# Mutating an antibody Fv against a PilZ domain protein

An arginine on one of the target's strands offers a binder both a positive charge to pair with and a long side chain to lie against. The target is a PilZ domain-containing protein from Terriglobus roseus, and the binder is an antibody Fv. All structures and outcomes described here come from computation and have not been checked by experiment.

Target sequence: MPPNPPSLVTDPMRNSVRFPLRLNVHVDTENGPVDALTEDISSSGVQFVMPWAPPINSRLAWTLVLPGDIMGSPEDVSVNCVGRVVWHRPGIVGKQVGVVIDGYRIGDIAHG

Starting Fv: VH: EVKLVESGGDLVKPGGSLKLSCAASGFDFEFESMSWVRQTPDKRLEWVATITMGDVGKYYPDSVKGRFTISRDNAKNTLYLQIDSLKSEDTAIYFCARNNPTRGMDYWGQGTSVTVSS VL: DIVMTQSPATLSVTPGDRVSLSCRASQTIGNNLHWYQQKSHESPRLLIKFASTLVSGIPSRFSGSGSGSDFTLSINSVEPEDVGVYYCQNGNLGGITFGGGTKLEIK

Residues are numbered sequentially along each chain, without an antibody numbering scheme. The arginine is target R105, in a site made mostly of strands. Each design is built on, and compared with, the parent sequence, meaning the best one so far.

## Heavy-chain D28->W and T52->D

Combining heavy-chain D28->W and T52->D gives a much poorer predicted binder. In the parent, heavy-chain D28 in CDR-H1 forms a salt bridge with target R105, and T52 in CDR-H2 rests against target D28. Tryptophan gives up the charge pair, while aspartate could bring like charges together. Either might explain why the design has no reliable pose.

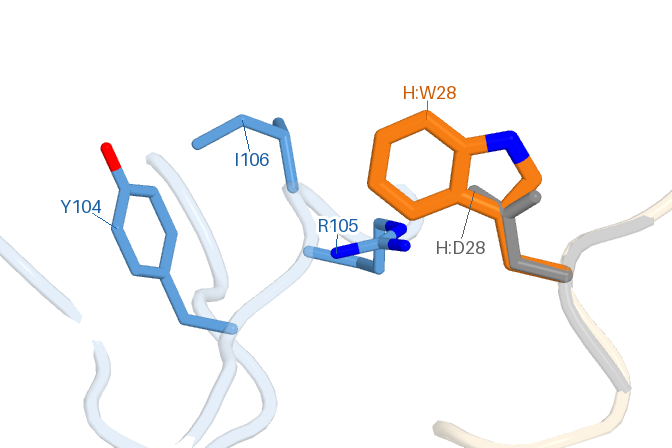
Heavy-chain D28->W, overlaid on the parent pose near target Y104, R105 and I106, with the old side chain gray, the new one orange and target residues blue. Only one of the repeated predictions is pictured each time, with dashes for its possible hydrogen bonds; a bond that most other predictions lack is treated as absent in the text.

## Heavy-chain D28->E and F31->V

With heavy-chain D28->E and F31->V, the Fv is again a far poorer predicted binder. Parent F31, in CDR-H1, lies against target N80, V82, G103, Y104 and R105, and hydrogen-bonds to N80 through backbone. Glutamate keeps the charge at position 28, so suspicion falls on the lost ring, although the model is too uncertain to show new contacts.

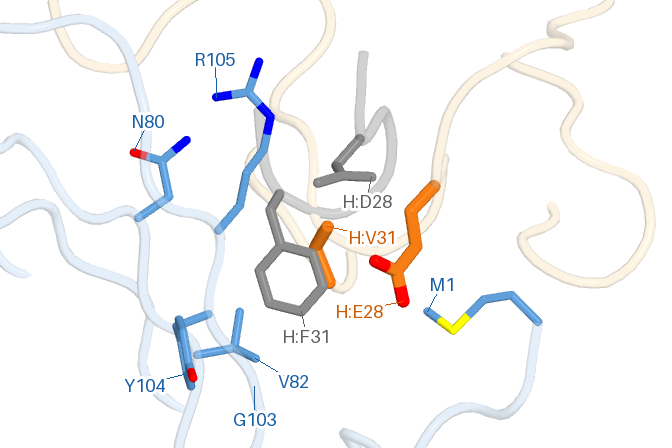
Heavy-chain F31->V and D28->E with target N80, V82, G103, Y104 and R105.

## Heavy-chain F31->G and V56->G

Heavy-chain F31->G with V56->G makes a much poorer predicted binder, with no dependable placement on the target. Parent V56, in CDR-H2, contacts target T29, E30, R59, L60 and A61. The glycines remove side chains from two separate patches and may also loosen both loops.

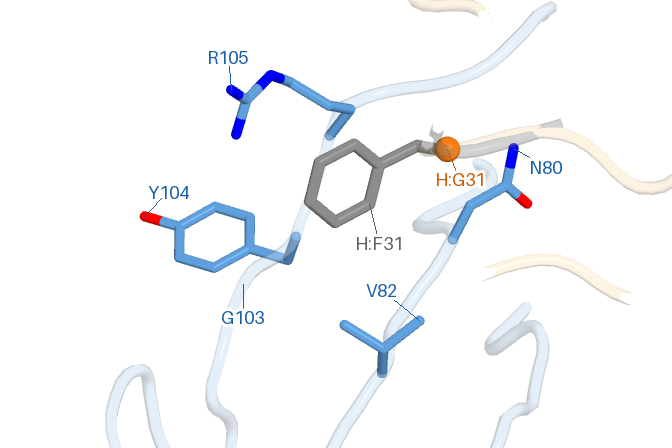
Heavy-chain F31->G, overlaid on the parent pose near target N80, V82, G103, Y104 and R105.

## Heavy-chain F31->V

On its own, heavy-chain F31->V yields a far poorer predicted binder. This mutation is therefore enough to lose a well-defined pose. Valine is hydrophobic but short, and probably cannot span the surface from target V82 to R105 as the ring does.

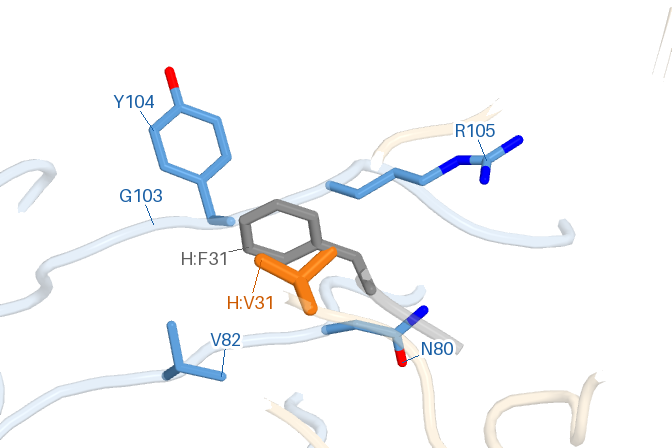
Heavy-chain F31->V with target N80, V82, G103, Y104 and R105.

## Heavy-chain F31->V and light-chain T53->D

Pairing heavy-chain F31->V with light-chain T53->D also gives a much poorer predicted binder. Light-chain T53, in CDR-L2, only grazes target H111 in the parent. A negative charge at this edge does not restore the pose, and the valine alone could account for the result.

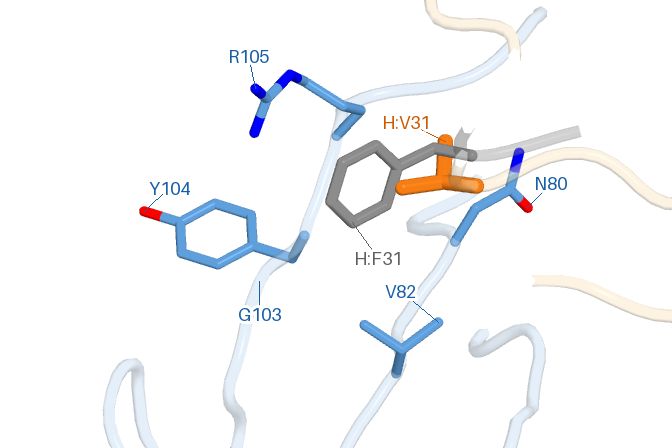
Heavy-chain F31->V, overlaid on the parent pose near target N80, V82, G103, Y104 and R105.

## Heavy-chain F31->T

The heavy-chain F31->T design is a far poorer predicted binder than the parent. Threonine has roughly the shape of valine, with a hydroxyl in place of one methyl. No trustworthy complex emerges, suggesting that a small polar group cannot make up for the ring's packing.

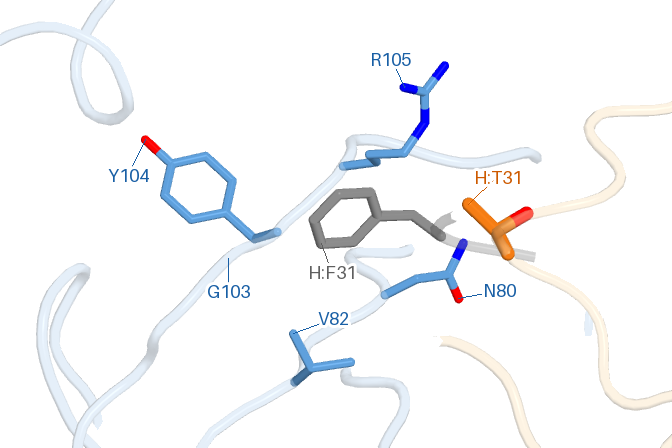
Heavy-chain F31->T with target N80, V82, G103, Y104 and R105.

## Heavy-chain F31->L

Heavy-chain F31->L likewise produces a much poorer predicted binder, whose position is unresolved. Leucine is larger than valine and thoroughly hydrophobic, so hydrophobicity alone seems insufficient. Target G103 has no side chain and may leave a shallow floor that suits a flat aromatic face better than a branched one.

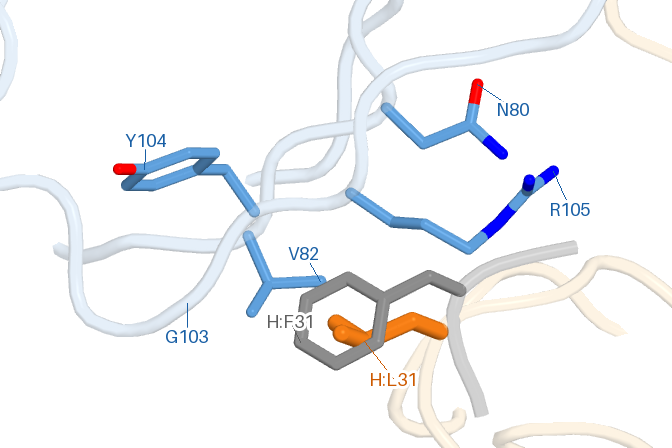
Heavy-chain F31->L with target N80, V82, G103, Y104 and R105.

## Heavy-chain D28->Q and F31->L

Together, heavy-chain D28->Q and F31->L give a poorer predicted binder. The design loses both the ring and the charge that pairs with target R105. The decline is smaller than with leucine alone, but neither design has a reliable pose, so contacts cannot explain the difference.

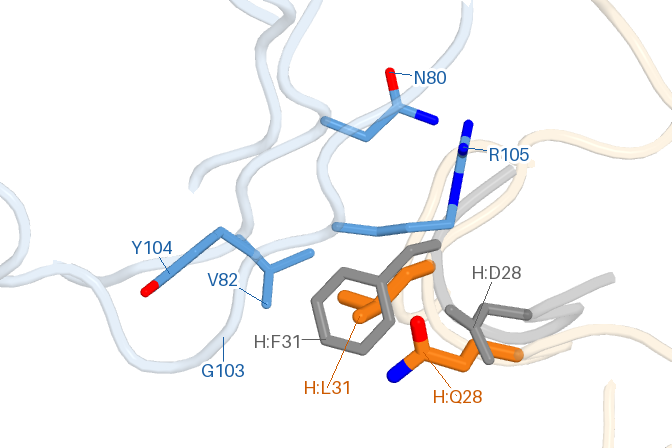
Heavy-chain F31->L and D28->Q with target N80, V82, G103, Y104 and R105.

## Heavy-chain T52->R and light-chain K49->W

A far poorer predicted binder results from heavy-chain T52->R with light-chain K49->W. Arginine might in principle pair with target D28, but it may be too long for the space threonine occupies. Light-chain K49 is a framework residue that brushes target I109, A110 and H111. Without a settled pose, neither bulky replacement can be singled out.

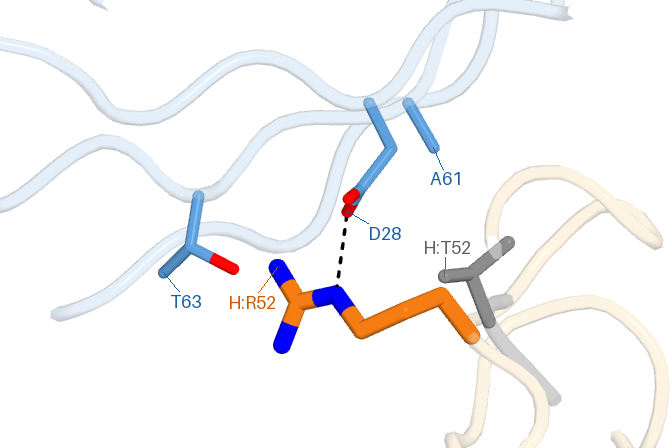
Heavy-chain T52->R with target D28, A61 and T63.

## Heavy-chain F31->W and Y59->L

With heavy-chain F31->W and Y59->L, the design is a better predicted binder and becomes the parent sequence. Tryptophan keeps the backbone hydrogen bond to target N80 and covers the same residues as phenylalanine, with a broader ring. In CDR-H2, leucine retains tyrosine's contact with target P33 but loses its packing and hydrogen bond to target D28.

Elsewhere, heavy-chain M53 gains contact with target W62, and light-chain L93 with target V34 and D35, suggesting a small shift in fit. The larger ring is a plausible contributor, but neither mutation is tested alone.

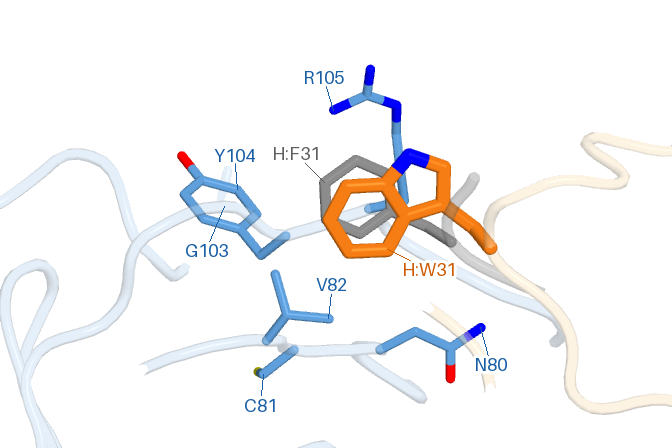
Heavy-chain F31->W with target N80, C81, V82, G103, Y104 and R105.

## Heavy-chain V56->Q and light-chain L93->I

Heavy-chain V56->Q and light-chain L93->I make a much poorer predicted binder than the new parent, and the docking becomes uncertain. Glutamine puts a longer, polar group where valine nestles beside target L60 and A61. Isoleucine moves the branch point of a CDR-L3 side chain that lies on target P33, V34 and D35. Either could disturb a close fit.

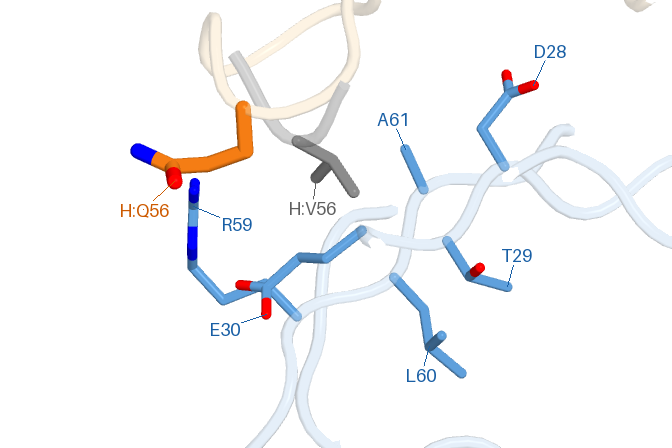
Heavy-chain V56->Q, overlaid on the parent pose near target T29, E30, R59, L60 and A61.

## Heavy-chain R103->Y and light-chain T53->R

The design carrying heavy-chain R103->Y and light-chain T53->R is a poorer predicted binder. In CDR-H3, the parent arginine lies against target H26, whereas tyrosine meets target V65. The new light-chain arginine loses threonine's faint contact with target H111 and finds no consistent partner. These changes apparently replace less than they remove.

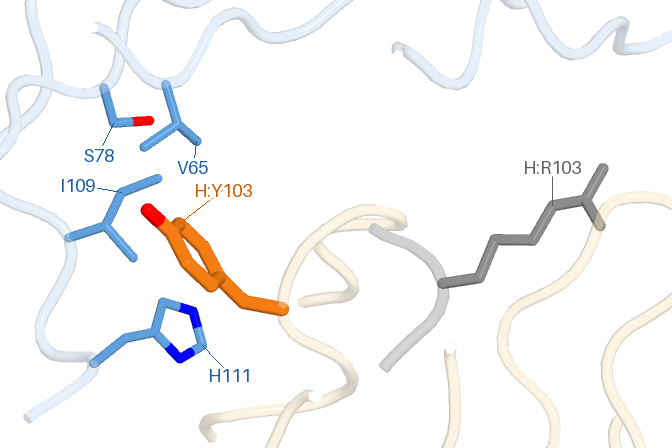
Heavy-chain R103->Y, with the parent overlaid on the new pose, near target V65, S78, I109 and H111.

## Heavy-chain S33->F and G57->H

Introducing heavy-chain S33->F and G57->H gives a far poorer predicted binder with no clear pose. S33, in CDR-H1, has no lasting target contact, and G57, in CDR-H2, only skims target T29. The parent contacts say little about the cause, though rings at these small positions might crowd or reshape the loops.

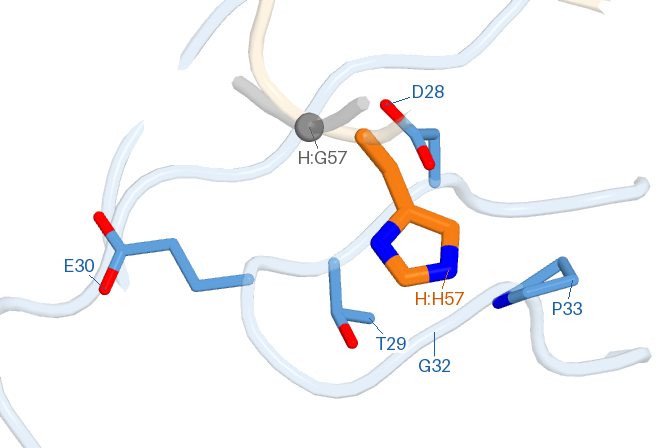
Heavy-chain G57->H with target D28, T29, E30, G32 and P33.

## Heavy-chain M53->R and R103->I

Heavy-chain M53->R with R103->I leaves the Fv a much poorer predicted binder, with no convincing placement. Parent M53, in CDR-H2, fits against target A61, W62 and N80, where arginine would bring a charge into a largely uncharged patch. Isoleucine also replaces the side chain that meets target H26, so the cause is ambiguous.

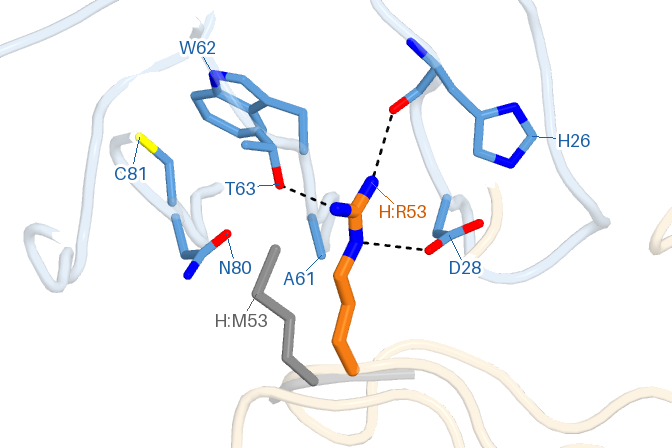
Heavy-chain M53->R with target H26, D28, A61, W62, T63 and N80.

## Heavy-chain M53->N

The single mutation heavy-chain M53->N gives a far poorer predicted binder. The pose becomes unreliable even without an added charge. Asparagine is shorter and more polar than methionine, so both replacements at this position are consistent with a need for flexible, nonpolar packing near target A61 and W62.

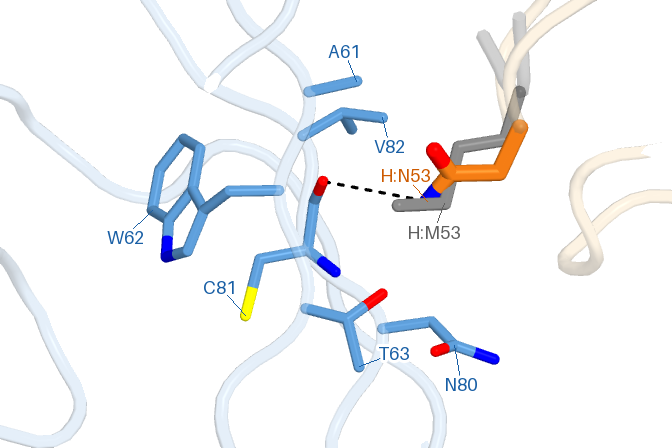
Heavy-chain M53->N with target A61, W62, T63, N80, C81 and V82.

## Heavy-chain D55->M and N100->G

With heavy-chain D55->M and N100->G, the design is neither a better nor a poorer predicted binder, and the parent is kept. D55, in CDR-H2, forms a salt bridge with target R59 in the starting Fv but hardly meets it in this parent. Methionine makes a backbone hydrogen bond there instead. In CDR-H3, glycine loses a marginal contact with target D108, while neighboring P101 gains one with target T63. Both original side chains seem dispensable, unless the effects cancel.

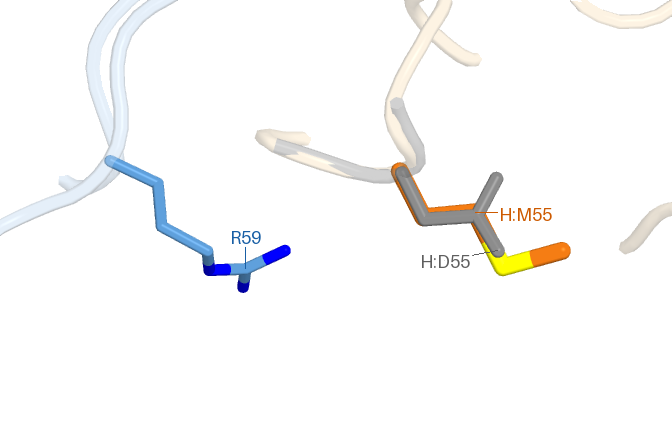
Heavy-chain D55->M with target R59.

## Heavy-chain G54->F

Heavy-chain G54->F gives a better predicted binder and is carried forward. This CDR-H2 position keeps its backbone hydrogen bond to target R59, and the new ring reaches target V82, which heavy-chain W31 also contacts. Heavy-chain E32 gains a salt bridge with target R105, and heavy-chain P101 now rests on target T63. The gain belongs to this one mutation, probably through added hydrophobic packing and small adjustments nearby.

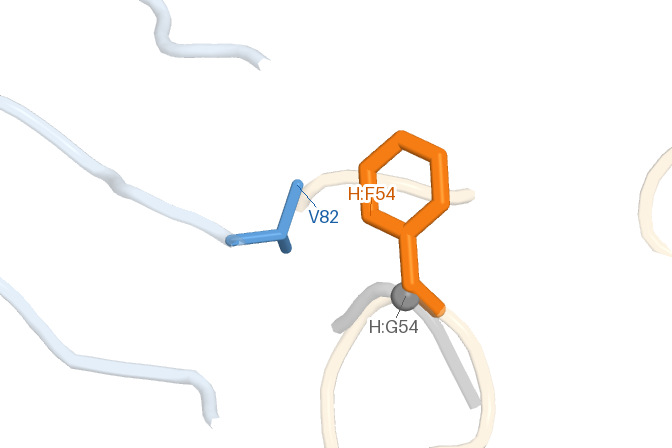
Heavy-chain G54->F with target V82.

## The resulting Fv

The best design carries heavy-chain F31->W, G54->F and Y59->L. It is a much better predicted binder than the starting Fv, although confidence in its modelled interface is only moderate.

Final Fv: VH: EVKLVESGGDLVKPGGSLKLSCAASGFDFEWESMSWVRQTPDKRLEWVATITMFDVGKLYPDSVKGRFTISRDNAKNTLYLQIDSLKSEDTAIYFCARNNPTRGMDYWGQGTSVTVSS VL: DIVMTQSPATLSVTPGDRVSLSCRASQTIGNNLHWYQQKSHESPRLLIKFASTLVSGIPSRFSGSGSGSDFTLSINSVEPEDVGVYYCQNGNLGGITFGGGTKLEIK

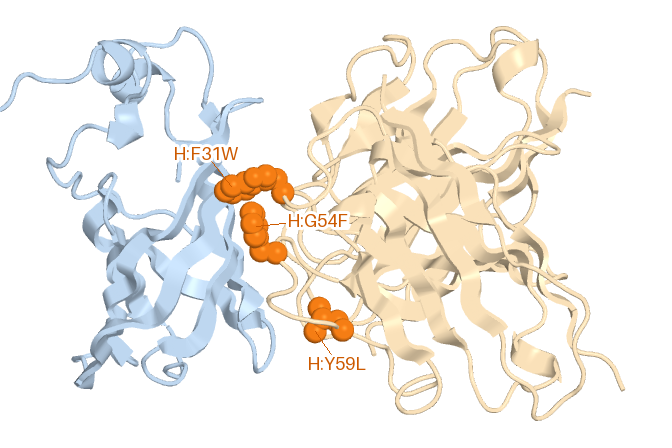
The whole final complex, with the target pale blue, the binder pale orange and side chains that differ from the start shown as orange spheres.

## What this target wants from a binder

The predictions favor an interface carried by CDR-H1 and CDR-H2. Heavy-chain position 31 calls for a large aromatic side chain across target N80, V82, G103, Y104 and R105. Methionine at heavy-chain 53 suits the surface at target A61 and W62, and phenylalanine at heavy-chain 54 adds cover over target V82. Small, aliphatic or polar replacements at 31 and polar ones at 53 are best avoided.

Around this core, the favored design pairs heavy-chain D28 and E32 with target R105. It keeps compact heavy-chain T52 and V56 against target D28 and A61, respectively, and places heavy-chain L59 and light-chain L93 by target P33. Support for these choices is less direct, since none is varied alone. With the same caution, the predictions discourage charge at heavy-chain 52, rings at heavy-chain 33 and 57, and replacing heavy-chain R103.